User: The target is a helix-turn-helix motif from Nitrosomonas. Where does my 93-residue minibinder sit on it?

Target: MEKITDSSGNIFTDLGFNPEQSAIYTLRAELMSNLRKTIRERKWTQEEAAKVLNIGQSRVSDLMRGKWEKFSLDMLITLAIRVGKRIGITVV

Starting binder: PSEFRRALADLLERIERGEVDNKLFDFYELSKLAKTRSERGIAAHAFKLAMKFPPGSPQYKELLEEVREYAEADDPEGAAEALKKVIERLMRQ

Predicted structure:
Amino acid sequence: MEKITDSSGNIFTDLGFNPEQSAIYTLRAELMSNLRKTIRERKWTQEEAAKVLNIGQSRVSDLMRGKWEKFSLDMLITLAIRVGKRIGITVV
Amino acid sequence: PSEFRRALADLLERIERGEVDNKLFDFYELSKLAKTRSERGIAAHAFKLAMKFPPGSPQYKELLEEVREYAEADDPEGAAEALKKVIERLMRQ
Repeated sequence: MEKITDSSGNIFTDLGFNPEQSAIYTLRAELMSNLRKTIRERKWTQEEAAKVLNIGQSRVSDLMRGKWEKFSLDMLITLAIRVGKRIGITVV
Repeated sequence: PSEFRRALADLLERIERGEVDNKLFDFYELSKLAKTRSERGIAAHAFKLAMKFPPGSPQYKELLEEVREYAEADDPEGAAEALKKVIERLMRQ
């Protein structure tokens, strides 16, 4: 019998992904979420965002539609830096 | 209605209309609006049901109807309990 239980606080873990995938998915999702928020806040058209990000306009459309599977972690970090974000890593 | 409850209903409606390209990312975004462990649990299980039952299926329609009631309820705690019972029943199918 399956019950609804309290969340662990991480939806990927709650969905049953292993710890390695959950960590990687979280990082990719946070970077993508931040990029999309930044593009919206700066009120860029997709053409303007494409110039800032140095990627094709179709790739900006993929980004804004949440197709994060088309962007590697390396690419998401690169894009974040191009919009002026600073990236730090803490290993605990 | 809270931002989480409205966002959950909206997401399930968008999925039904075929307007969602990546359900996992959209549910991640939804989960960030959840303020309680109970809300996060509802989000995770609603996602599992949306993956299990295709849009337009009787089970998906029932889930969407119950989430709409949850989103608009004057008594959100009671509505959450009713929604959880439906989710649990659908998970067993």

Model: The site includes the target's nonpolar I11, F12, L15, A29 and W68, its polar E30, S33 and R65, and its N-terminal loop around I4. Binder helix 2 makes much of the contact, helped by the preceding loop and helices 3 and 5. All structures and effects on binding here are computed, not measured.

User: The starting binder is the working design for the first step. Does L24F/G41D raise, lower or preserve binding?

Model: It sharply lowers predicted binding. Binder L24 lies against target F12, F17 and W68, while G41 in helix 3 grazes target I4 and S7. The variant cannot be placed reliably, so its contacts are unknown. A bulkier ring or a new charge could be responsible. Neither edit is kept.

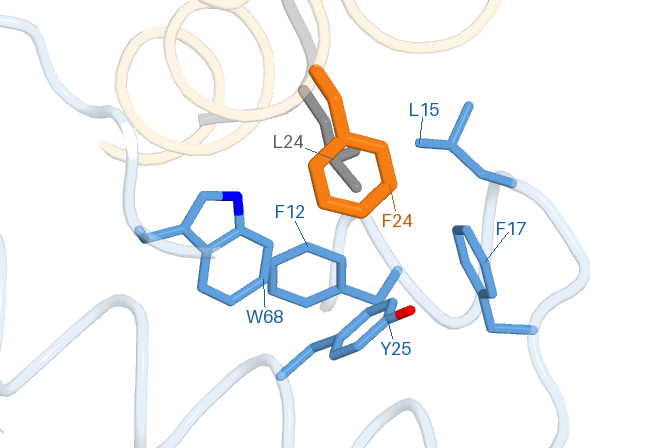
L24F laid onto the earlier design's pose, with the old side chain gray, the new one orange and target F12, L15, F17, Y25 and W68 blue. These views use one predicted model apiece and draw its polar contacts as dashes; only those that persist from model to model count as bonds in the text.

User: Does A44D/K84N improve recognition of the target?

Model: No, predicted recognition worsens, and the pair is dropped. Binder A44 in helix 3 brushes target D14 and L15, and K84 in helix 5 rests on target I4. No dependable arrangement emerges for the variant. Aspartate might repel target D14, or the shorter asparagine might lose the packing.

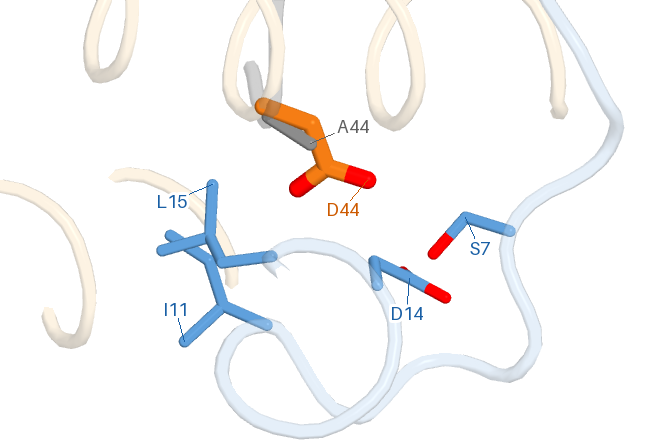
A44D with target S7, I11, D14 and L15.

User: Classify D21I/K48V as affinity-enhancing, affinity-reducing or neutral.

Model: Affinity-reducing in the prediction, so it is set aside. Binder loop residue D21 forms a salt bridge with target R65 and touches K67, while binder K48 lies on target L15. The new contacts are uncertain. Isoleucine cannot form a salt bridge, but the shorter valine may also contribute.

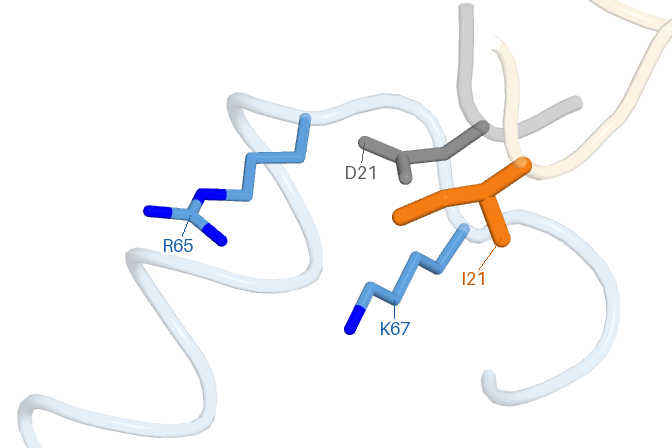
D21I with target R65 and K67.

User: Indicate whether Y28W/H45V raises, lowers or preserves binding.

Model: It roughly preserves predicted binding. Binder Y28 in helix 2 contacts target I11, F12, A29 and E30, hydrogen-bonding to the last. Tryptophan keeps the packing and reaches target S33, but lacks that bond. Binder positions 45 and 88 lose target I4, and binder E29 loses its hydrogen bond to target S33. A larger ring seems to fit, but the working design stays.

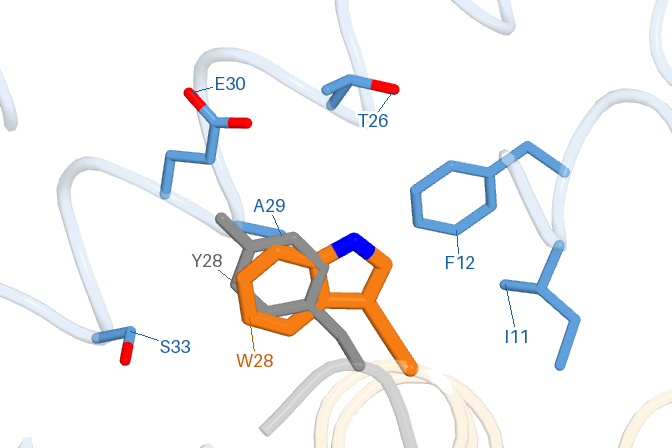
Y28W with target I11, F12, A29, E30 and S33.

User: Does E29S/A44Q confer improved recognition?

Model: No, modelled recognition worsens greatly, and both edits are discarded. Binder E29 hydrogen-bonds to target S33, and binder A44 sits at the edge of target D14 and L15. Serine may be too short or glutamine too large, but without a trustworthy structure the cause stays open.

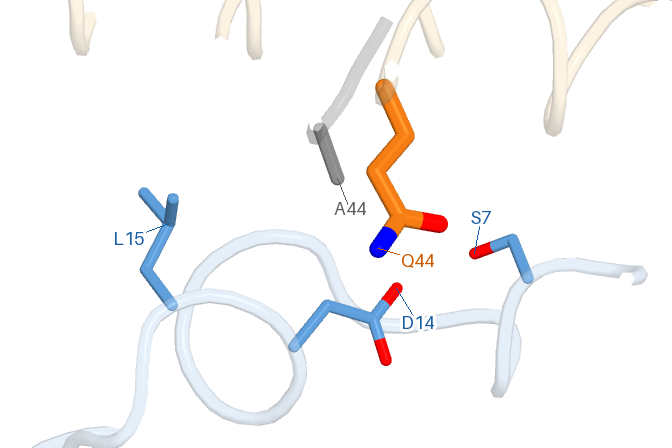
A44Q with target S7, D14 and L15.

User: How would you classify E29N/K48R?

Model: As affinity-reducing, by computation, so it is not kept. The original binder residues supply a hydrogen bond to target S33 and packing against target L15, respectively. The variant's placement is uncertain. Arginine retains lysine's charge and long stem, whereas asparagine gives up glutamate's charge and some reach.

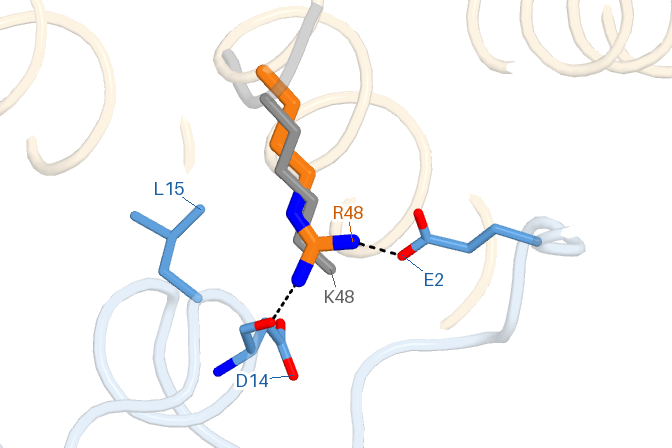
K48R with target E2, D14 and L15.

User: Does N22S/Y28F raise, lower or preserve binding?

Model: It raises predicted binding and becomes the working design. In the binder's loop, N22 hydrogen-bonds to target E69, and serine bonds to both W68 and E69. Binder F28 loses tyrosine's hydrogen bond to target E30 but still covers I11, F12, A29 and E30. The ring apparently matters more than its hydroxyl, though this step does not separate the edits.

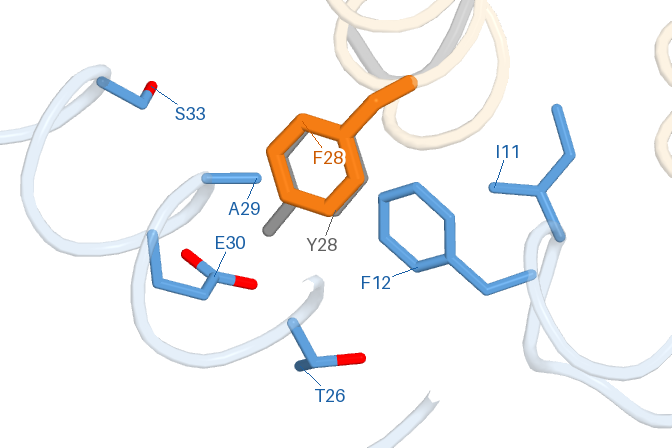
Y28F with target I11, F12, A29 and E30.

User: Does K48R/E88T improve recognition?

Model: No, predicted recognition is about the same, and the working design stands. Binder R48 stays on target L15 and adds a hydrogen bond to the D14 backbone. In helix 5, E88 contacts target K3 and bonds to the I4 backbone, whereas threonine only skims I4. The gain and loss may cancel, or both may be minor.

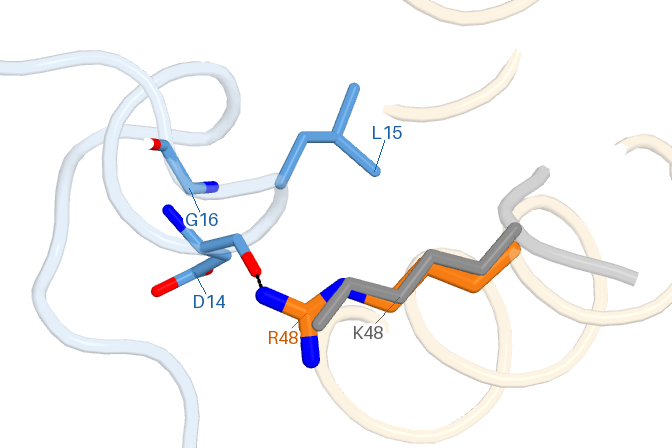
K48R with target D14, L15 and G16.

User: Classify S22N/F47Y by its effect on affinity.

Model: Neutral, as modelled, so it is not adopted. Restoring binder N22 keeps the hydrogen bond to target E69 and loses the one to W68. In helix 3, Y47 leans on target L15 just as phenylalanine does. The bond to W68 therefore seems dispensable, unless tyrosine compensates.

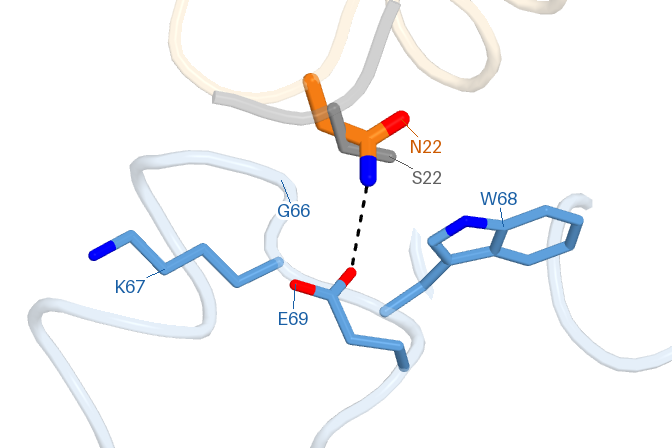
S22N with target G66, K67, W68 and E69.

User: What does F25E/H45L do to binding?

Model: It lowers predicted binding severely and is dropped. Binder F25 in helix 2 nestles among target A29, M32, S33, R36, G66 and W68, and binder H45 touches target I4. The variant has no reliable fit. Burying a carboxylate in place of that ring is plausibly costly, although the leucine's share is unknown.

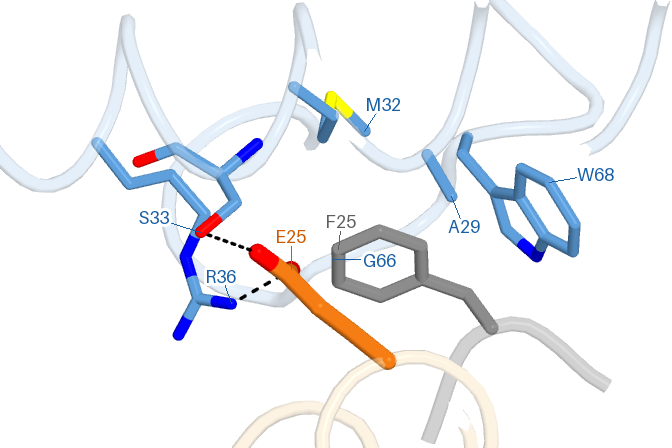
F25E with target A29, M32, S33, R36, G66 and W68.

User: Is recognition improved by S22A/F28V?

Model: No, it is predicted to be far worse, so neither edit stays. Binder A22 touches target G66 but loses serine's bonds to W68 and E69. Of the ring's partners, binder V28 retains only target F12. Binder L24 also loses target F12 and F17, and binder E29 loses a salt bridge that the working design makes with target R36. The smaller side chains seem to unsettle their neighbours.

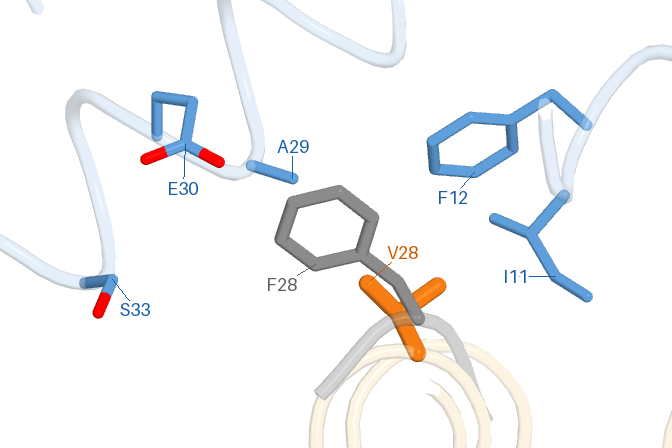
F28V with target I11, F12, A29 and E30.

User: Is E29A/E88M affinity-enhancing, affinity-reducing or neutral?

Model: Strongly affinity-reducing in the prediction, and it is discarded. Binder E29 bonds to target S33 and pairs with R36, while binder E88 meets target K3 and the I4 backbone. The new contacts are unresolved, but neither nonpolar side chain can reproduce glutamate's polar bonds.

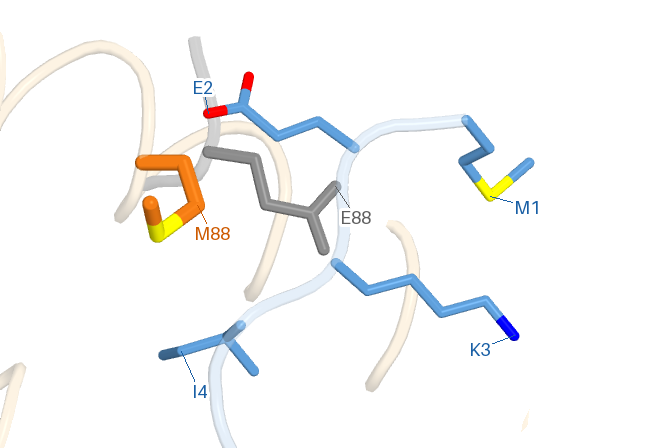
E88M with target M1, E2, K3 and I4.

User: Indicate how L24S/F28L affects binding.

Model: It greatly lowers expected binding and is not kept. Binder L24 now contacts target F12, F17, Y25 and W68, and binder F28 covers the adjoining patch around target I11 and A29. No convincing complex emerges. Both edits shrink the nonpolar face of helix 2, which probably leaves these patches poorly covered.

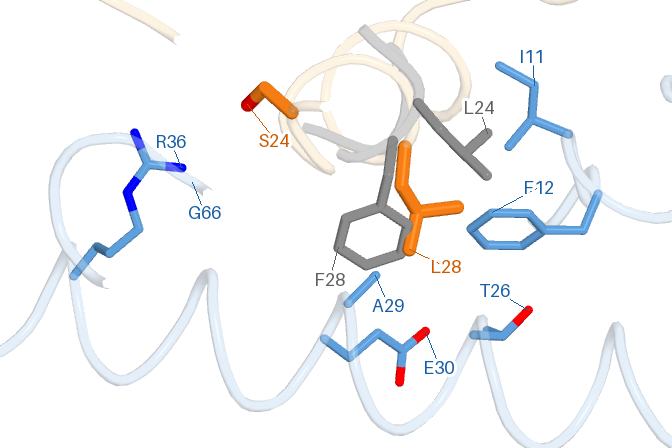
F28L and L24S with target I11, F12, T26, A29 and E30.

User: Does R40M/H45S confer improved recognition?

Model: Yes, predicted recognition improves, and both helix 3 edits join the working design. Binder R40 lies on target S7 and G9, whereas methionine lies on G9 and I11. Binder S45 lacks histidine's steady contact with target I4, and binder R37 loses its contacts with target D6 and S7. A nonpolar side chain may suit target I11 better, but neither edit is isolated.

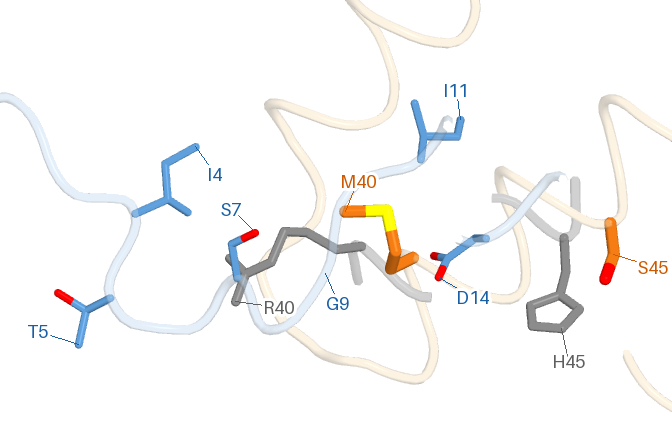
R40M and H45S with target I4, S7, G9 and I11.

User: Which class does M40L/I42L fall into?

Model: Neutral for computed affinity, so the working design is unchanged. Binder L40 keeps target G9 and trades I11 for S7. Binder position 42 has no lasting target contact with either side chain, and binder A44 settles against target L15. These look like conservative nonpolar swaps.

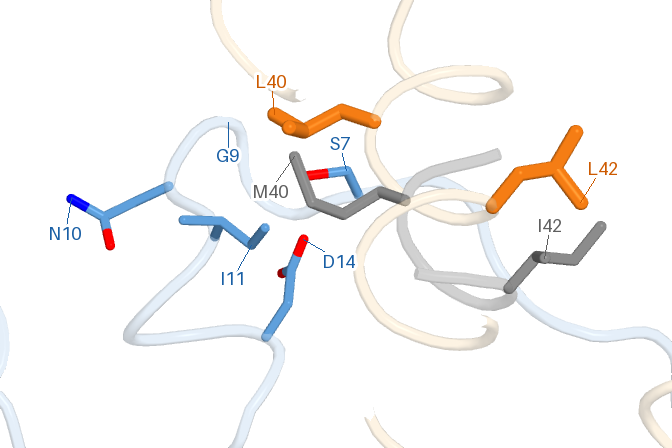
M40L and I42L with target S7, G9, I11 and D14.

User: Does R6E/M40L raise, lower or preserve binding?

Model: It preserves predicted binding and is not carried forward. Binder L40 again exchanges target I11 for S7 while keeping G9. Position 6 in binder helix 1 makes no steady target contact before or after, which may be why reversing its charge is tolerated.

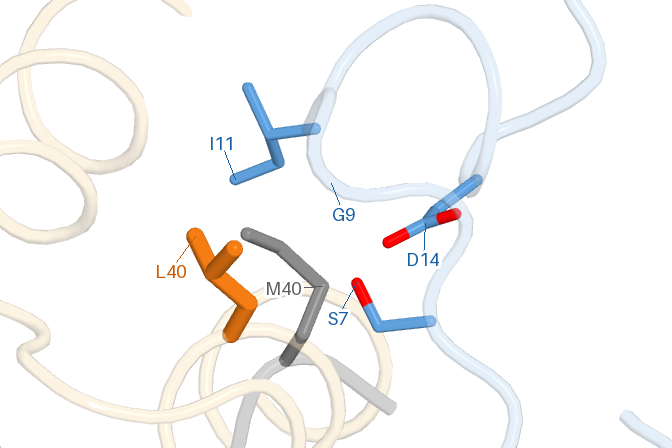
M40L with target S7, G9, I11 and D14.

User: Does F25W/E29N improve recognition?

Model: No, modelled recognition worsens sharply, and the pair is dropped. Binder W25 touches the same target residues as phenylalanine, but binder N29 loses target S33 and R36, and binder K32 loses its salt bridge to target E30. Hydrogen bonds return from binder S22 to target E69 and from binder R37 to target S7. Lost charge pairing or crowding by the larger ring may outweigh them.

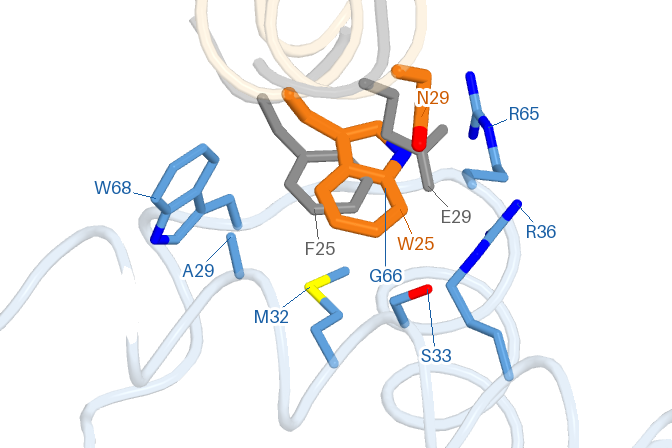
F25W and E29N with target A29, M32, S33, R36 and W68.

User: Classify the M40L/L83F variant.

Model: Strongly affinity-enhancing in the prediction, and it becomes the working design. Binder L40 contacts target S7 and I11, in place of G9 and I11. Position 83 in helix 5 has no steady target contact either way. Elsewhere, binder L24 gains target Y25 and binder F27 gains target I11 and L15, while binder S31 loses target I11 and binder E29 its salt bridge to target R36.

M40L is neutral with its earlier partners, so F83 may shift how the binder's helices pack. That is an inference, and L83F is never tried alone.

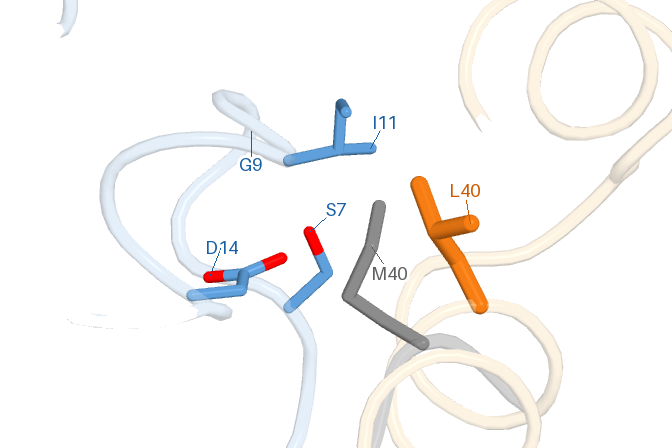
M40L with target S7, G9, I11 and D14.

User: Indicate whether L24F/R92G raises, lowers or preserves binding.

Model: It lowers predicted binding steeply and is not kept. Binder F24 retains target F12 and W68 but loses F17 and Y25, and G92 in helix 5 gives up arginine's faint touch on target E2. Binder S22 loses its bond to target W68, and binder F27 leaves target I11 and L15, though binder S31 regains I11. The ring may fit this aromatic cluster less well than leucine, and glycine may also loosen the helix.

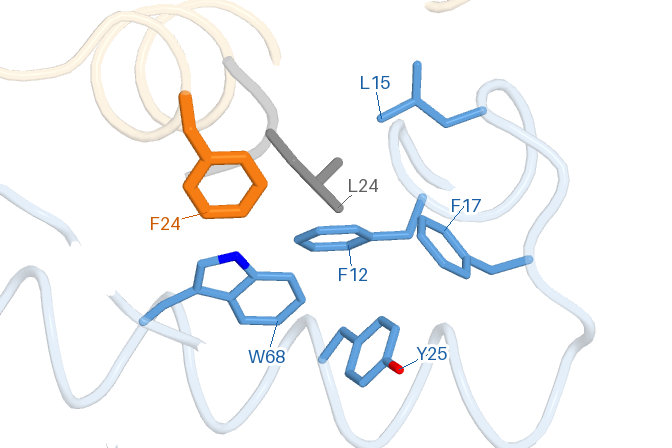
L24F with target F12, L15, F17, Y25 and W68.

User: Which design comes out best overall?

Model: The one carrying N22S/Y28F/R40L/H45S/L83F. Its predicted binding is far better than the start's, and its interface is modelled with confidence.

Final binder: PSEFRRALADLLERIERGEVDSKLFDFFELSKLAKTRSELGIAASAFKLAMKFPPGSPQYKELLEEVREYAEADDPEGAAEAFKKVIERLMRQ

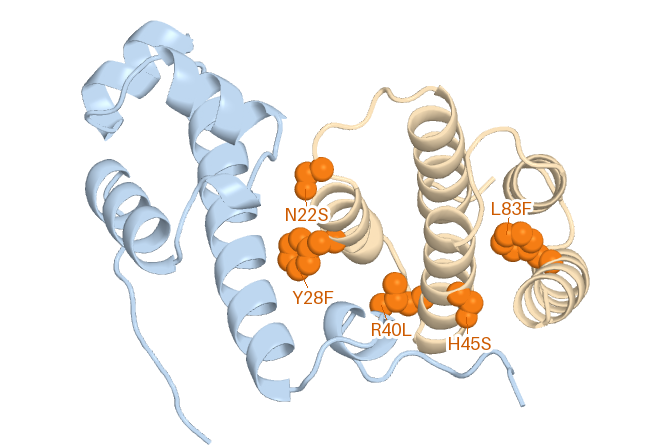
The whole final complex, with the target pale blue, the binder pale orange and side chains that differ from the start as orange spheres.

User: What does this target want from a binder?

Model: The predictions favor a nonpolar face on binder helix 2: leucine at 24 against target F12, F17, Y25 and W68, phenylalanine at 25 beside target M32 and W68, and an aromatic ring at 28 over target I11, F12 and A29. Binder F27, leucine or methionine at 40, and an aromatic at 47 extend that face across target I11 and L15.

Around it, they favor complementary polar groups: binder D21 with target R65, binder E29 with target S33, and binder K32 with target E30. Binder position 22 accepts serine or asparagine for hydrogen bonding, and 48 accepts lysine or arginine along target L15. Helix 5 meets target I4 through K84, I87 and E88, and the best design has F83 away from direct contact.

They disfavor variants that shrink binder position 28 to an aliphatic side chain, put a larger polar residue at 44, or replace D21, L24, F25 or E29. Because the edits come in pairs, those warnings describe the variants tried, and each position's own share remains an inference.